Design review of a minibinder against a bacterial GCN5-related N-acetyltransferase

The target was a bacterial GCN5-related N-acetyltransferase, or possibly one domain of it, from a family of enzymes that transfer acetyl groups from acetyl-CoA.

Target sequence: MYIRIAIDDDLNALATLFDEYRMCLGRESNLKDCKAFIQARLFENDSVIFLAFKSDVPVGFIQLFPSYSTILLKPLWYFDDLFVLEDYRGSGIATALVAKAKELADEAQVVAVRRDNIEGEGFLLI

Its site combined strand residues such as R4, I5, V48 and W77 with a helical stretch carrying K100, E103, L104, E107 and A108. F43 and E44 lay on another helix, and I7, N45 and Q109 in loops. The starting binder had 63 residues and met this surface with a helix, four strands and adjoining loops.

Starting sequence: SARNRRYKRAVRKLVPIVYRLGLKDKEPRDFIVDGVPIRVFVDGERIAFIIGLRVYPVRRTPR

Here is the predicted structure of the unmutated complex.
């Protein structure tokens, strides 16, 4: 297993994983719109995506978005999108994806938060 | 956006310099290019150029 930041050459691998992720959440397959969405994110550099591979097969991803917290009065990266293909779950891939995202956030000197952080930072639903 | 176009230009100028320097894995290094502060972080076969909340990843080796 290895994990690396995604680049524009990864468009097709990402689109396939995004389509699977969306279908797991109840959306219809829409590979064309997944490709367009990812291409825009890579072109604008307005998200950070890590890919996980098993035996050179893309098996999961994490996506981080720049955002701001009024409560913290800080810019931050937050992640809401964390996905591992069902057949590859339970082997530490999701944990490794989170660890890679945190490593980059530390190097970038950006606070990284998860949506399920219940200390009131990224979880206040209004 | 105009800001992102400016940042991309600065990164493009810095890429060949970083390639020639041969930076060590996971040792961040700071540069200023055309007034843009850029942190460079090498992670295996990828290099991340970091400007604020934006990240500009490239292959560690030229295409």
């Amino acid at each position: 297993m290895y994990i690396r930041i995604a680049i524009d050459d990864d468009l097709n691998a990402l689109a396939t994983l995004f389509d699977e992720y969306r279908m797991c959440l109840g959306r219809e397959s829409n590979l064309k719109d997944c490709k367009a969405f990812i291409q825009a994110r890579l072109f604008e550099n307005d998200s950070v995506i890590f890919l996980a591979f098993k035996s050179d097969v893309p098996v999961g991803f994490i996506q981080l978005f720049p955002s701001y917290s009024t409560i913290l009065l800080k810019p931050l990266w937050y992640f809401d999108d964390l996905f591992v293909l069902e057949d590859y779950r339970g082997s530490g891939i999701a944990t490794a994806l989170v660890a890679k995202a945190k490593e980059l956030a530390d190097e970038a000197q950006v606070v990284a938060v998860r949506r399920d952080n219940i200390e009131g930072e990224g979880f206040l639903l209004i | 956006s105009a800001r992102n176009r400016r940042y991309k230009r600065a990164v493009r100028k810095l890429v060949p310099i970083v390639y020639r320097l041969g930076l060590k894995d996971k040792e961040p290094r700071d540069f200023i290019v055309d007034g843009v502060p850029i942190r460079v972080f090498v992670d295996g076969e990828r290099i991340a150029f970091i400007i604020g909340l934006r990240v500009y990843p490239v292959r560690r080796t030229p295409r």

All structures and outcomes here reflect how a prediction model saw the interface, and none was measured in a laboratory. Each mutant carried one replacement in the binder and was compared with the incumbent, the best design up to that point.

R39P, in the binder's second strand, ranked far lower than the starting design. The arginine had donated a hydrogen bond to the backbone of the target's E107, and the mutant could not be placed on the target with confidence. Proline cannot make that bond and also lacks the backbone NH used in strand pairing, so damage to the binder's own sheet may have contributed.

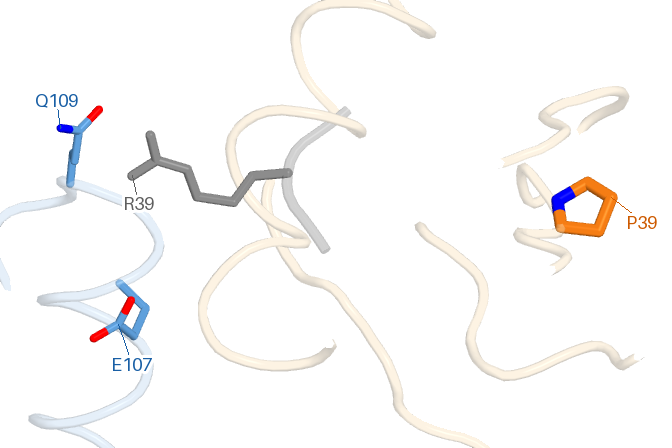
R39P laid onto the earlier design's pose near target E107 and Q109, with the old side chain gray, the new one orange and target residues blue. In every panel, a dashed line is a polar contact in that particular model; the text goes by what most predictions agree on, which may be fewer bonds.

D43N, in the same strand, left the ranking about where it was. The aspartate had formed a salt bridge with target K100 while sitting near the like-charged E103. Neutral asparagine gave up both and rested against target I5. Losing an attraction and a repulsion together may have roughly canceled out, and the starting design remained the incumbent.

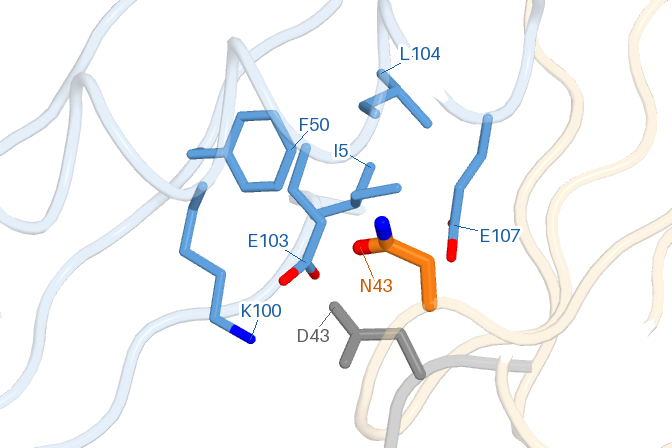
D43N among target residues including I5, K100 and E103.

P28R, in the first strand, was a predicted gain. Proline had simply lain against target E107, whereas arginine formed a salt bridge with it. The binder's R39 also picked up contact with target Q109, while its F41 lost contact with L104. A positive charge plausibly suited this acidic face of the target helix, and the mutant became the incumbent.

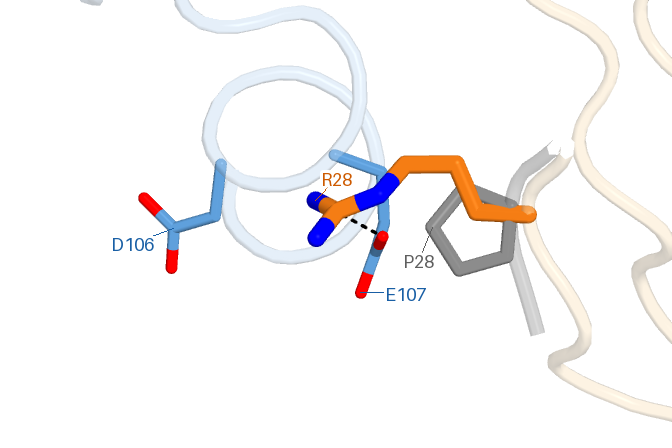
P28R beside target D106 and E107.

Y56I, in the fourth strand, made no clear difference to the ranking. Isoleucine leaned on target N45 as tyrosine had, with some added contact between the binder's N-terminal end and target E44. The aromatic ring seemed dispensable, but the replacement was not kept.

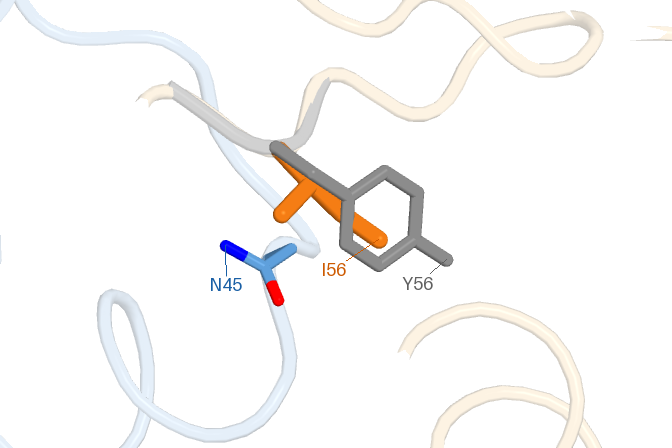
Y56I next to target N45.

With Y56F, the modelled interaction was essentially unchanged. Phenylalanine preserved the contact with target N45 and nothing shifted elsewhere, suggesting that the tyrosine hydroxyl contributed little. The incumbent kept Y56.

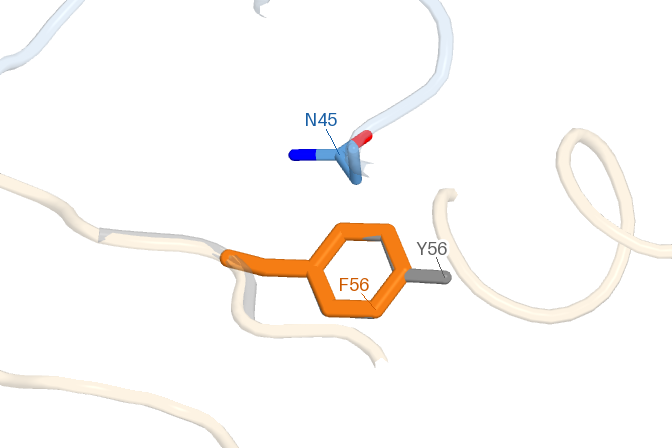
Y56F with target N45.

V55G, also in the fourth strand, was a large predicted loss. Valine had nestled against target V48 and W77 while its backbone hydrogen-bonded to N45, and with glycine the calculation found no reliable binding arrangement. A branched hydrophobic side chain both fills space and favors strand geometry. Glycine does neither, so it probably emptied a nonpolar patch and loosened the backbone that met N45.

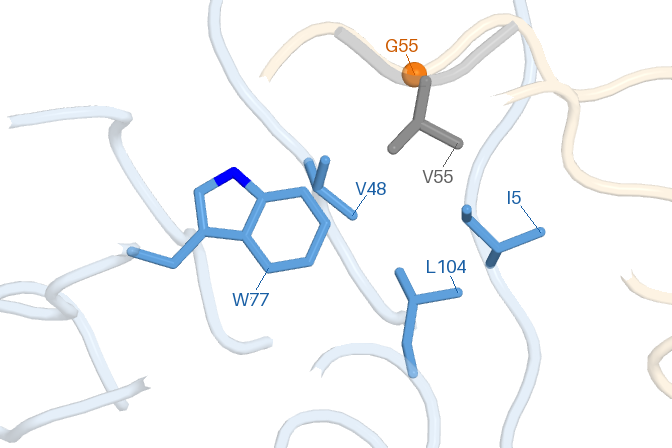
V55G amid target I5, V48, W77 and L104.

P57A, further along that strand, ranked level with the incumbent. Proline had touched target I5 and I7, and alanine retained only I5. The proline ring and its contact with I7 apparently mattered little, and the replacement was set aside.

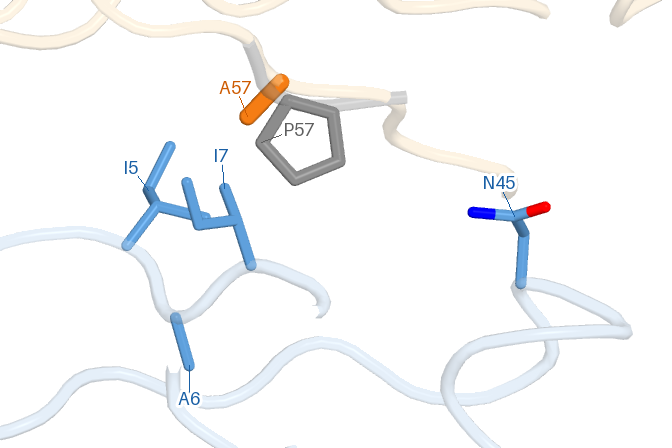
P57A near target I5, A6, I7 and N45.

A48L, in the third strand, was predicted to strengthen binding. Alanine had only grazed target L104, but leucine reached target I5, which the binder's V55 now touched as well. The binder's R46 lost its packing against target R4 and I7, and its R59 lost I7. The longer side chain likely filled space that alanine had left open beside I5. This mutant took over as the incumbent, carrying P28R with it.

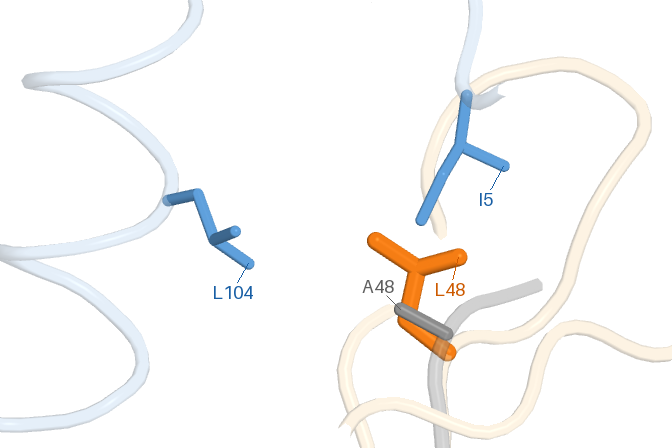
A48L with target I5 and L104.

L53Q, in the loop before the fourth strand, was neither favored nor disfavored. Leucine had sat against target P66, P75, L76, W77 and V110, with a backbone hydrogen bond to W77. Glutamine kept that bond and most of the packing, and added hydrogen bonds to target Y68 and the backbone of S67 and L76. Burying an amide costs it its bonds to water, which may explain why the new bonds brought no net benefit. L53 stayed.

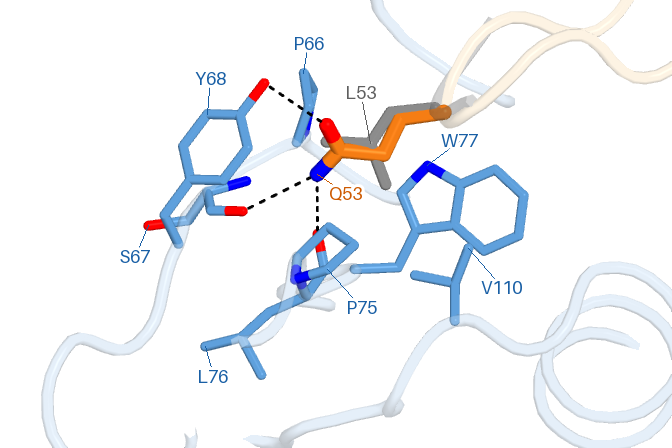
L53Q surrounded by target P66, S67, Y68, P75, L76, W77 and V110.

R46M, in the third strand, ranked higher. In the incumbent, arginine made only glancing contact with target I5 and I7, whereas methionine lay against R4 and I5. The neighboring binder residue E45 also gained a hydrogen bond to target Y2 and contact with Y2 and R4. A flexible, uncharged side chain probably fitted better beside the positive R4 than another arginine did. The replacement joined P28R and A48L in the new incumbent.

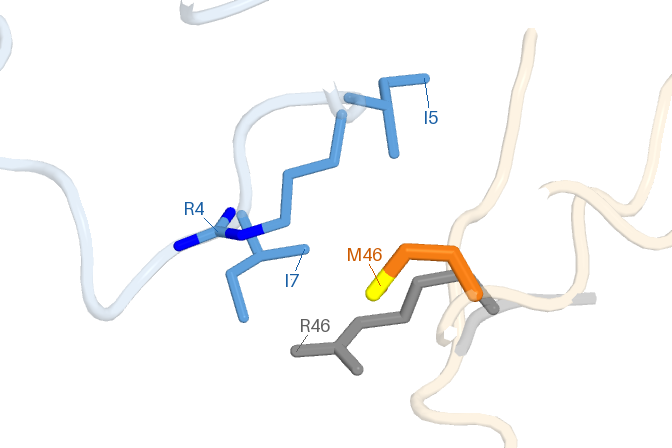
R46M alongside target R4, I5 and I7.

Y56W made the modelled interaction weaker. Tryptophan kept tyrosine's contact with target N45 and added a hydrogen bond to it, but the binder's S1 and N4 lost contacts with target E44 and F43. Since isoleucine and phenylalanine had been tolerated in an earlier incumbent, the bulkier indole may have disturbed the seating of the binder's N-terminal end. The mutant was dropped.

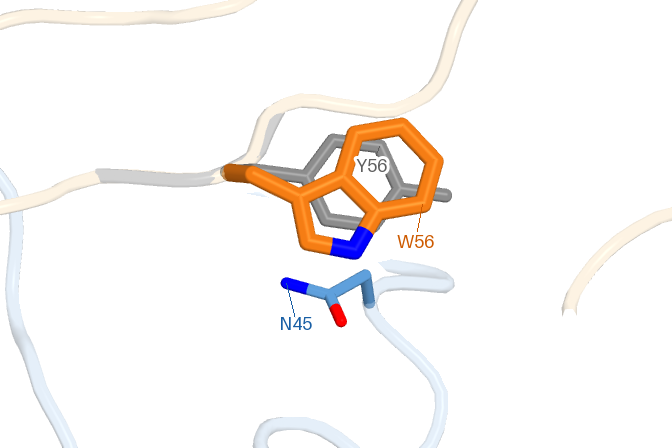
Y56W beside target N45.

L48Q produced no appreciable change in rank. Glutamine touched target I5 as leucine had, while the binder's D43 and V55 gained contact with target K100 and L104, respectively. This suggested that the earlier advantage over alanine came from reach more than from strict hydrophobicity. The incumbent retained L48.

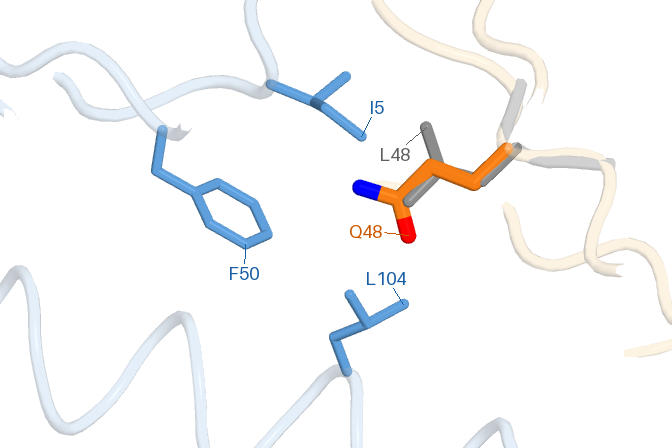
L48Q near target I5, F50 and L104.

F41Y, in the second strand, came out about even. Phenylalanine had lain across target E103 and E107, while tyrosine kept the E107 contact and met E103 through a hydrogen bond. A bond to a carboxylate that water can also satisfy may be worth little, and F41 stayed.

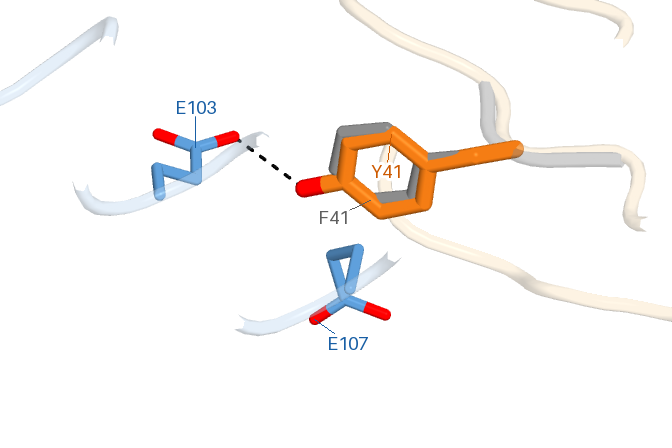
F41Y with target E103 and E107.

I50F, in the third strand, was disfavored by the calculation. Isoleucine had rested on target A108, and phenylalanine extended to W77 and E107 as well. Other contacts were reshuffled: the binder gained some with target L104 and I7, but its R39 lost a hydrogen bond to Q109, its F41 lost E103, and its E45 lost packing against Y2. The ring may have been too large to fit without shifting its neighbors, and it was not carried forward.

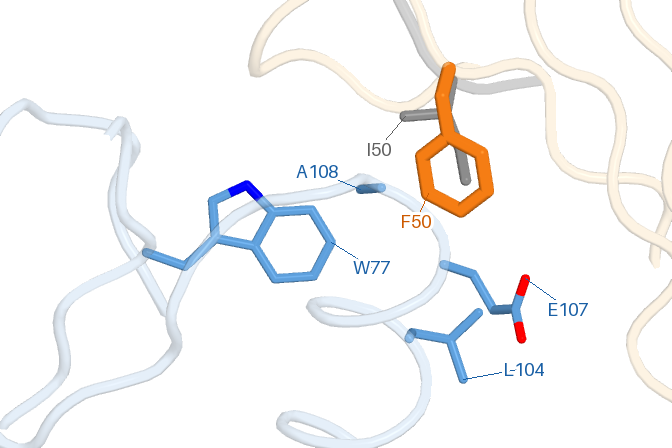
I50F against target W77, L104, E107 and A108.

L53Q, this time in the incumbent carrying R46M, again ranked about the same. Glutamine made the same hydrogen bonds as before but gave up leucine's side-chain packing against target L76, W77 and V110. The binder's R39 also switched from target Q109 to the backbone of E107. Polar bonding and nonpolar packing appeared roughly interchangeable in this pocket, and leucine was retained.

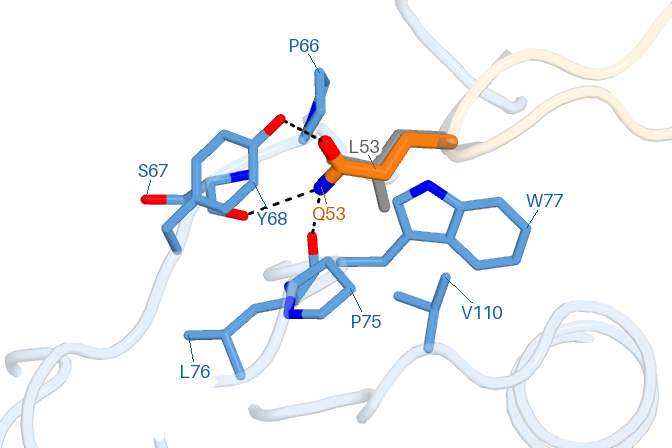
L53Q in the later incumbent, with target residues including P66, S67, Y68, L76 and W77.

S1H, at the binder's N-terminus, was neutral in the calculation. A backbone hydrogen bond to target E44 gave way to histidine resting against that residue, and the binder's N4 lost its packing there. A chain end is often mobile, which may have made the exchange unimportant. The incumbent was unchanged.

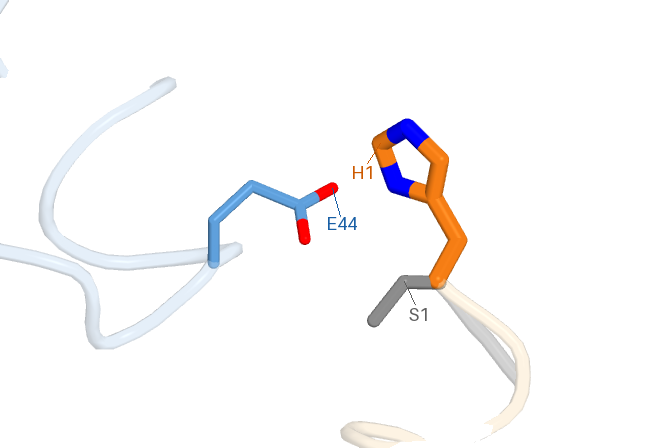
S1H next to target E44.

E45P, in the loop before the third strand, left predicted binding much as it was. Glutamate had hydrogen-bonded to target Y2 and formed a salt bridge with R4, whereas proline merely touched R4. The binder's R59 also ceased to sit near the like-charged R4, which may have offset the loss, though the contacts did not settle the matter. E45 stayed.

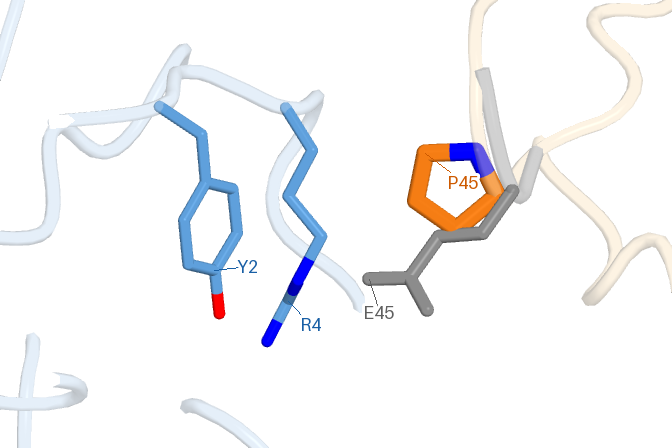
E45P near target Y2 and R4.

The best design overall carried P28R, A48L and R46M. It ranked far higher than the starting design, and its predicted interface was confident.

Final sequence: SARNRRYKRAVRKLVPIVYRLGLKDKERRDFIVDGVPIRVFVDGEMILFIIGLRVYPVRRTPR

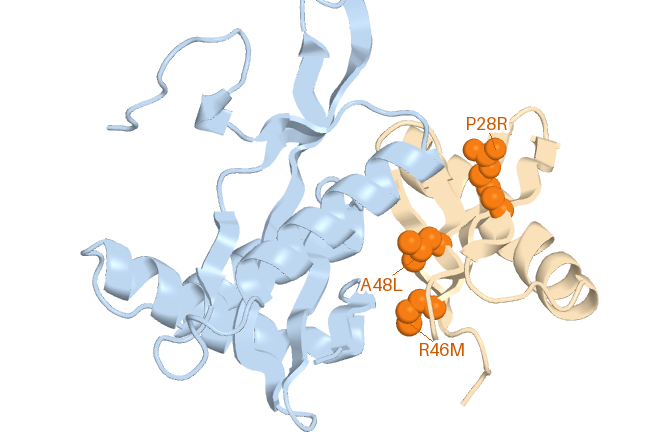
The whole final complex, with the target pale blue, the binder pale orange and the side chains that differ from the start as orange spheres.

The predictions favored a binder that covered target I5 and the neighboring V48 and W77. That meant keeping valine at binder position 55, placing a side chain with the reach of leucine or glutamine at 48, and using uncharged methionine at 46 beside target R4. Along the target helix they favored keeping R39, a compact isoleucine at 50 against A108, and arginine at 28 near E107, although the salt bridge first seen there did not persist in the final model. Position 53 accepted leucine or glutamine, both with the backbone bond to target W77, and position 41 accepted phenylalanine or tyrosine. Positions 1, 43, 45 and 57 each tolerated the replacement tried, and position 56 tolerated isoleucine and phenylalanine.

The calculations most strongly disfavored proline at 39 and glycine at 55, both in strands, and also went against added bulk in the form of phenylalanine at 50 or tryptophan at 56. Extra hydrogen bonds from positions 41, 53 and 56 brought no predicted gain, so a new polar contact was not in itself a sign of a better design.